Side-chain edits in a nanobody modelled against the toxin Doc

The starting design is a 117-residue nanobody that sits across helices and an adjoining acidic loop of Doc, a toxin from Actinomycetes. All the structures and effects described here are predictions from a model, and none has been checked by experiment.

Target sequence: MHYLTLPQLLNLAERLGAAEVRDYGLLDSALARPQSSVFGQDAYPDVWQKAAALMESLARNHALVDGNKRLSWYATWVFLHLNGHPLDADFDVDEAEAFVLDVCQGALDVPKIAAQLPRFAR

Starting nanobody: EVQLVESGGGLVQPGGSLRLSCVGSGRVIDFGTMGWYRQAPGQEPEFLARIDPLGSTDYADSVKGRFTISRDLAKSTVYLQMDYLKPEDTAVYYCNARLGRNGREAWGQGTQVTVSS

Residues are numbered sequentially along each chain, without an antibody scheme. In the nanobody's CDR1, Phe31 lies against the target's Trp73, Phe91, Val93, Ala96, Glu97 and Val100, while Asp30 pairs with its Arg70. Pro53 and Leu54 of CDR2 rest on the target's Tyr74, and the CDR3 arginines 98, 101 and 104 meet its aspartates 88, 90, 92 and 94. Each mutant is made from, and compared with, the best design so far, called the incumbent. Edits always refer to the nanobody.

The first mutant combines Leu54Ser, Leu99Tyr and Gly100Asn and is strongly disfavored by the calculation. In the incumbent, Leu54 covers the target's Leu16 and Tyr74, Leu99 lies against its Val93, and Gly100 skirts its acidic loop. Serine offers less hydrophobic surface and the other edits add bulk, but no reliable complex emerges and their effects cannot be separated.

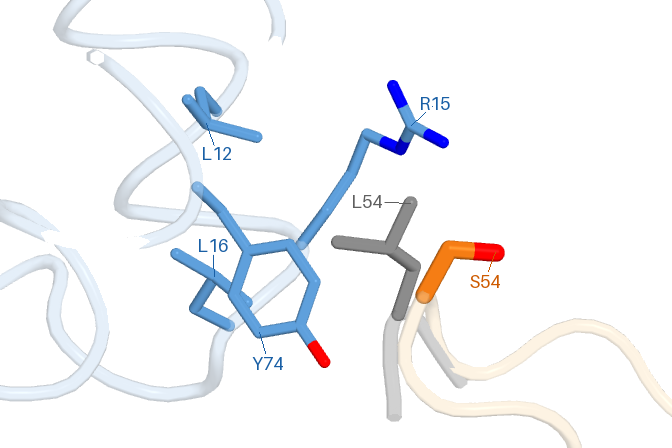
Leu54Ser laid onto the earlier pose near the target's Leu16 and Tyr74, with the old side chain gray, the new one orange and target residues blue. Here and below, any dashes link polar atoms that lie close in one sampled model; some don't hold up in repeat predictions, and the text doesn't count them.

Together, Gly32Ser, Leu54Ile and Leu99Phe are expected to reduce affinity. Gly32 of CDR1 only grazes the target's Val93, so both it and Leu99 are enlarged beside that residue, while isoleucine changes the branching at position 54. The binding mode becomes uncertain, and no single edit can be blamed.

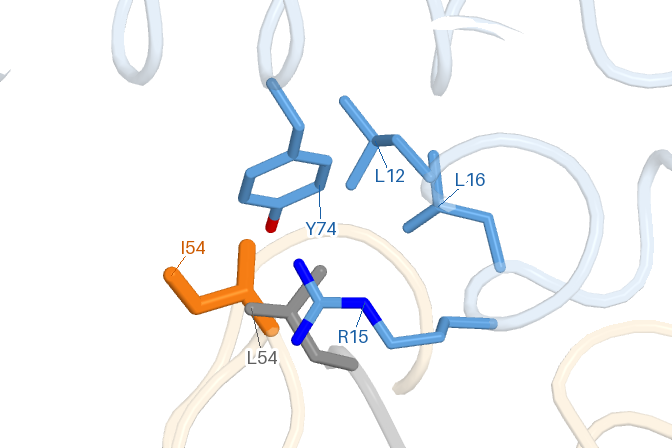
Leu54Ile beside the target's Leu12, Arg15, Leu16 and Tyr74.

The calculation strongly disfavors Arg104Pro, finding no dependable pose. The arginine forms salt bridges with the target's Asp92 and Asp94. Proline removes that charge and also constrains the CDR3 backbone, and either could matter.

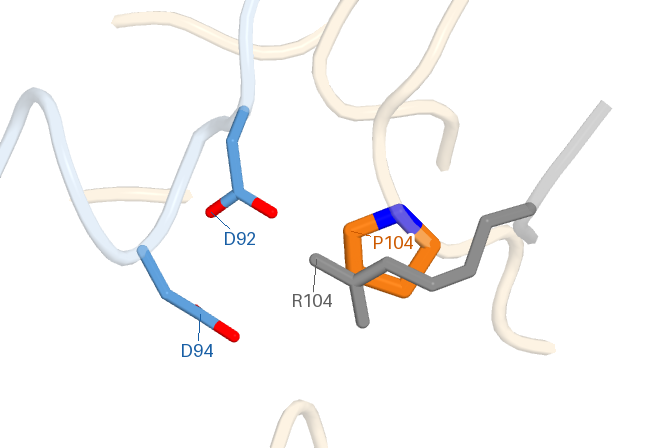
Arg104Pro laid onto the earlier pose near the target's Asp92 and Asp94.

Gly100Asn alone is expected to reduce affinity. The glycine lightly brushes the target's Asp90, Phe91 and Asp92, whereas the mutant cannot be placed with confidence. Asparagine may be too large for this close approach.

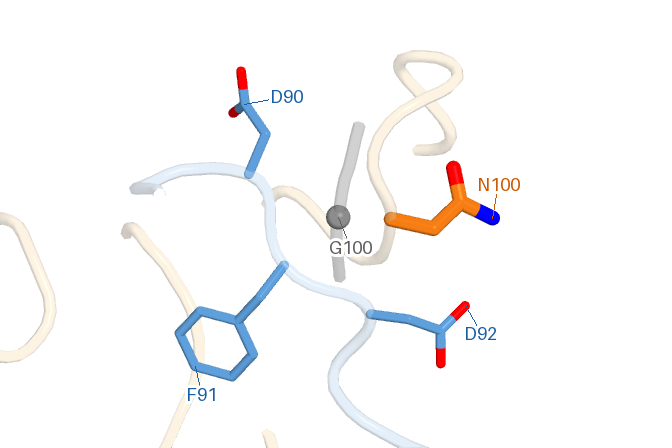
Gly100Asn beside the target's Asp90, Phe91 and Asp92.

With Arg104Tyr, predicted affinity falls sharply and the pose is unresolved. Tyrosine can donate a hydrogen bond but cannot balance the charge of the target's Asp92 and Asp94, which suggests that a large polar group is not enough.

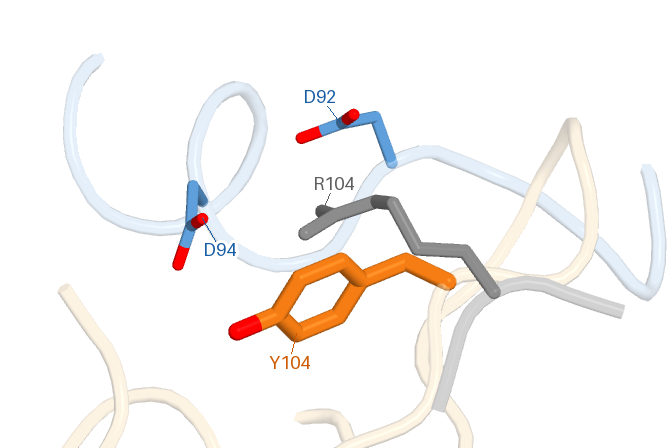
Arg104Tyr laid onto the earlier pose near the target's Asp92 and Asp94.

Arg104Leu is also heavily disfavored, again without a settled complex. Leucine offers the same target aspartates only hydrocarbon. Since unlike replacements all fare badly here, the lost salt bridges are the likeliest common cause.

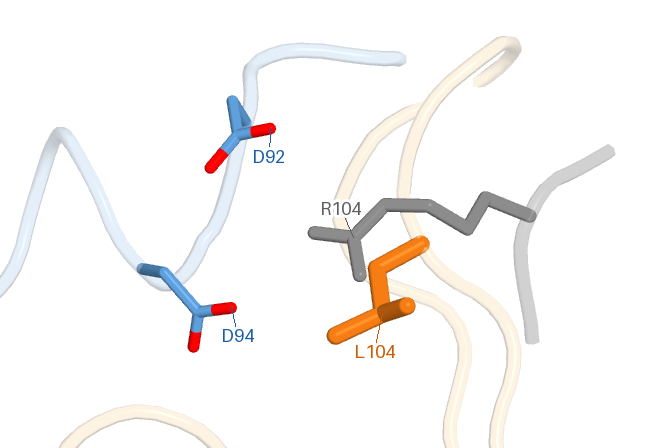
Arg104Leu laid onto the earlier pose near the target's Asp92 and Asp94.

Leu99Phe by itself is expected to reduce affinity greatly. Leu99 both packs against the target's Val93 and joins it in a backbone-to-backbone hydrogen bond, but the mutant has no trustworthy pose. A rigid ring may not fit where the two main chains come so close.

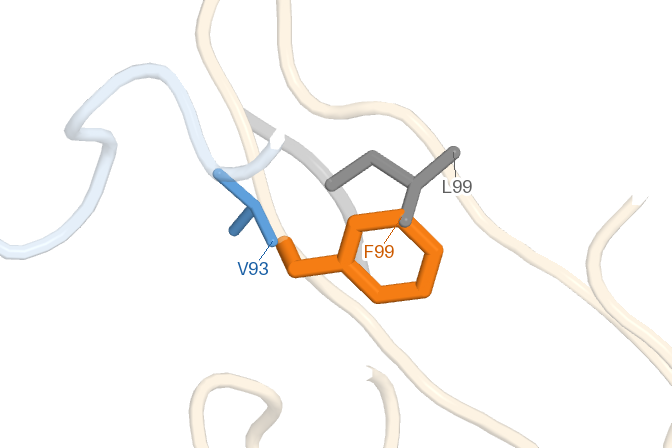
Leu99Phe beside the target's Val93.

Combining Gly32Asp, Gly100Leu and Arg104Phe gives a mutant that is strongly disfavored and cannot be positioned reliably. Two glycines at the target surface gain side chains, one bringing negative charge toward an acidic region. Losing the arginine's salt bridges could be enough to explain the result, so little is learned about the glycines.

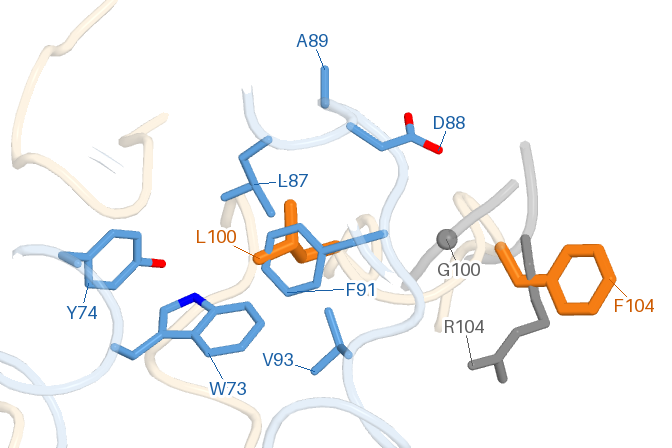
Gly100Leu and Arg104Phe laid onto the earlier pose, with target residues including Trp73, Asp88, Phe91 and Val93.

For Asp30Ile, Leu54Ile and Leu99Phe together, the calculation predicts a large loss of affinity and no clear pose. Isoleucine cannot keep the salt bridge from Asp30 to the target's Arg70, but Leu99Phe is already costly alone, leaving the share of the other edits unknown.

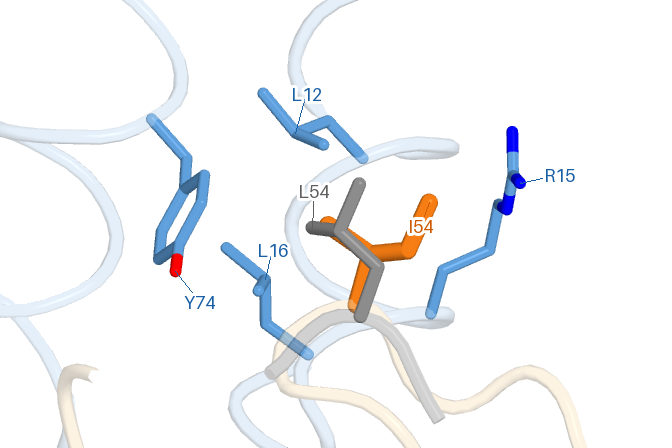
Leu54Ile near the target's Leu12, Arg15, Leu16 and Tyr74.

Gly32Ala is favored by the calculation and becomes the incumbent. Where glycine scarcely reached the target's Val93, alanine packs against it, and the nanobody's Arg101 gains a backbone hydrogen bond to the target's Asp90. The methyl group probably fills a small hydrophobic gap, and may also steady CDR1.

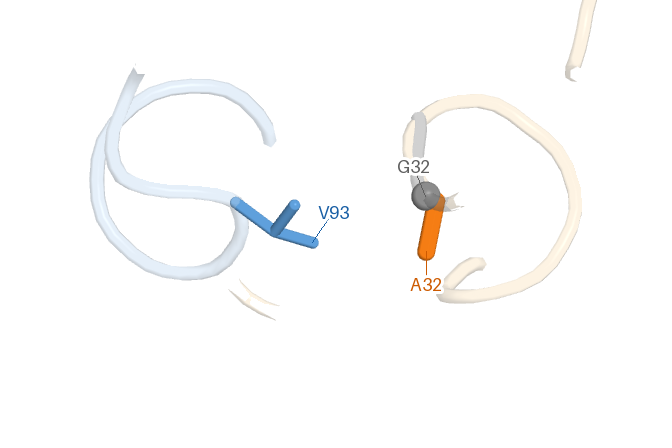
Gly32Ala beside the target's Val93.

Adding Ile29Phe, Thr33Ser and Gly100Ser is expected to enhance affinity, and all three are carried forward. Ser100 packs on the target's Asp92, so a small side chain does fit here. Phe29 and Ser33, whose predecessors in CDR1 had no steady contact, lightly touch the target, the former at Arg70 and Tyr74 and the latter at Ala89. The pose also shifts. The nanobody's Asp30 trades its backbone hydrogen bond to Tyr74 for one to Trp73, while packing on Tyr74 and forming a new hydrogen bond with it. Its Arg27 loses a backbone hydrogen bond to the target's Glu97 but escapes the like charge of Arg70. The gain belongs to the set as a whole.

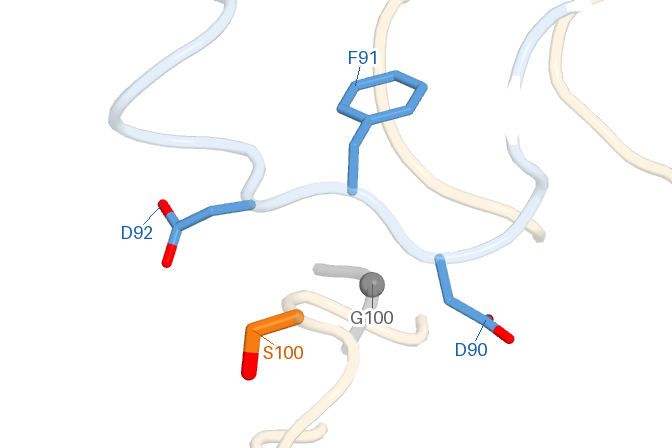
Gly100Ser beside the target's Asp90, Phe91 and Asp92.

Ser33Gln is strongly disfavored. Glutamine, like serine, only skims the target's Ala89, so the local contact does not explain the loss. Elsewhere, Asp30 gives up its new contacts and returns to the backbone hydrogen bond with the target's Tyr74, against which Pro53 and Leu54 pack once more. The longer side chain may be incompatible with the shifted pose.

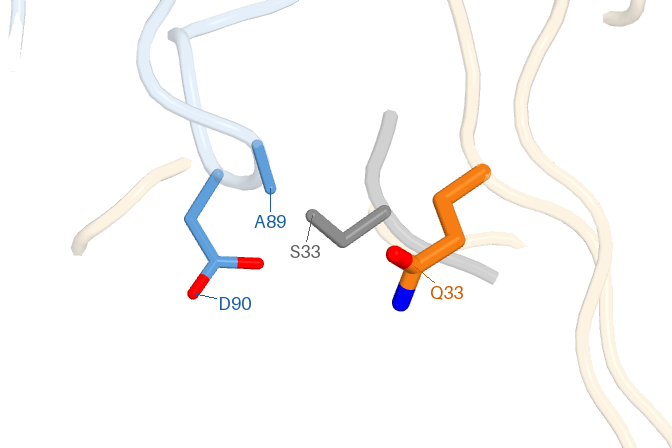
Ser33Gln beside the target's Ala89 and Asp90.

A mutant carrying Asp30Asn, Phe31Tyr and Arg98Lys is expected to reduce affinity substantially. Lys98 preserves the salt bridge to the target's Asp90, and Tyr31 keeps the phenylalanine's contacts except that with Ala96. Neutral Asn30 loses the salt bridge to Arg70 and the bond to Trp73, while CDR2 moves from the target's Trp77 and Leu87 back to Tyr74. The missing charge is a plausible cause, though it is not isolated.

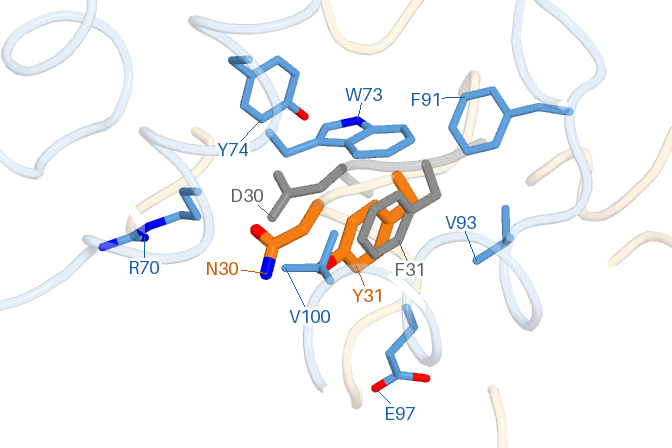
Phe31Tyr and Asp30Asn among target residues including Arg70, Trp73, Tyr74 and Val93.

The calculation weighs heavily against Phe29Leu. The ring's light touch on the target's Arg70 and Tyr74 disappears, the pose moves, and Asp30, Pro53 and Leu54 resume their earlier contacts with Tyr74. Phe29 therefore seems to matter more for holding CDR1 in position than for the surface it covers.

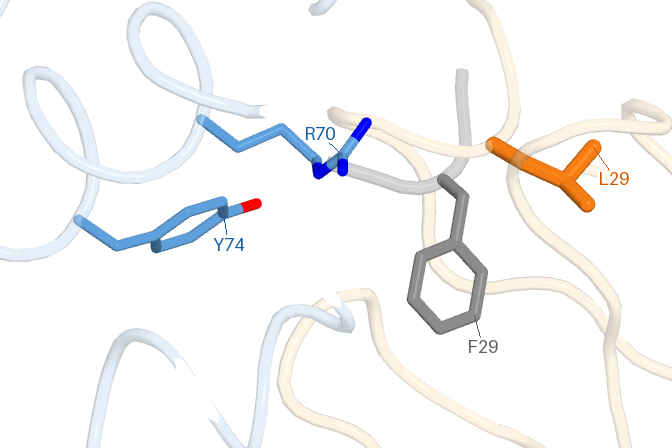
Phe29Leu near the target's Arg70 and Tyr74.

Asp30Gly, Pro53Phe and Arg101Leu are together strongly disfavored, yielding no credible complex. They remove the carboxylate paired with the target's Arg70, enlarge the residue resting on its Leu87, and take away the side chain that forms a salt bridge with its Asp88. Any of these could contribute.

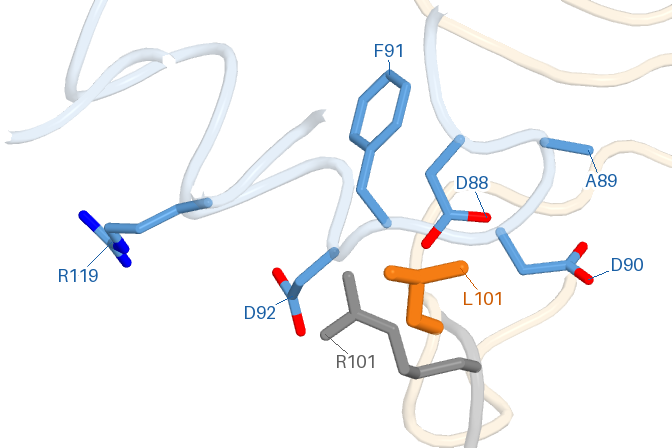
Arg101Leu laid onto the earlier pose, with target residues including Asp88, Asp90 and Arg119.

Phe31Tyr alone is expected to enhance affinity and is retained. The ring still packs on the target's Trp73, Val93, Ala96, Glu97 and Val100, though no longer on Phe91, and the nanobody's framework Arg71 loses an unfavorable approach to the target's Arg15. No hydrogen bond appears for the hydroxyl, so the contacts explain the gain only partly. The earlier loss in the mutant containing this edit probably came from Asp30Asn, Arg98Lys or the combination.

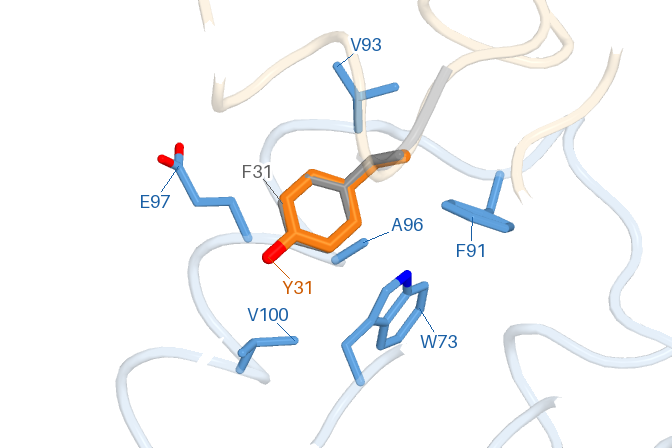
Phe31Tyr among the target's Trp73, Phe91, Val93, Ala96, Glu97 and Val100.

With Leu99Tyr, Ser100Leu and Arg104Ile, predicted affinity drops steeply and the pose is left in doubt. The edits add bulk beside the target's Val93 and Asp92 and remove the salt bridges to Asp92 and Asp94, echoing earlier losses without distinguishing among them.

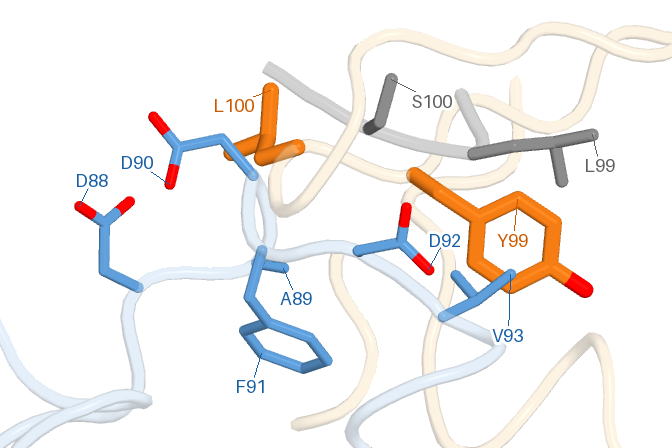
Ser100Leu and Leu99Tyr laid onto the earlier pose along the target's Asp88 to Val93.

The best design overall carries Ile29Phe, Phe31Tyr, Gly32Ala, Thr33Ser and Gly100Ser. The calculation strongly favors it over the start and models its interface with confidence.

Final nanobody: EVQLVESGGGLVQPGGSLRLSCVGSGRVFDYASMGWYRQAPGQEPEFLARIDPLGSTDYADSVKGRFTISRDLAKSTVYLQMDYLKPEDTAVYYCNARLSRNGREAWGQGTQVTVSS

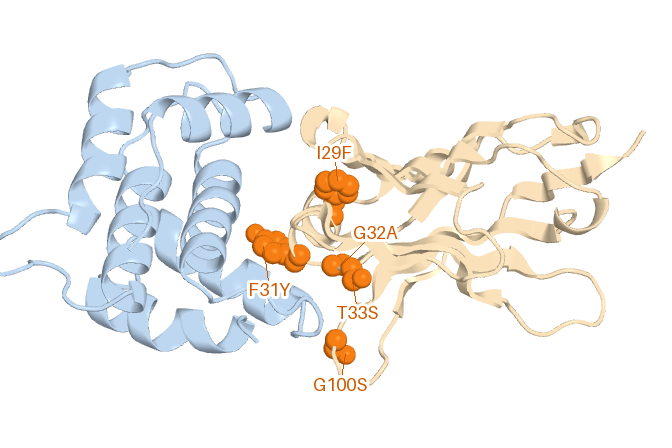
The whole final complex, with the target pale blue, the nanobody pale orange and side chains that differ from the start as orange spheres.

Against Doc, the predictions favor a binder that joins an aromatic anchor to complementary charges. The target patch around Trp73, Val93 and Val100 takes a ring at nanobody position 31, preferably tyrosine, with alanine at 32 and leucine at 99 closing around Val93. The target's acidic loop calls for positive charge, most clearly Arg104 opposite Asp92 and Asp94, with Arg101 facing Asp90. Its Arg70 is matched by Asp30, although that residue is never edited alone. Phenylalanine at 29 and serine at 33 appear to support the preferred pose, in which Pro53 and Leu54 cover the target's Leu87, and serine fits at 100. The predictions argue against removing the charge at 104, placing a ring at 99, giving up the ring at 29, or putting longer side chains at 33 and 100.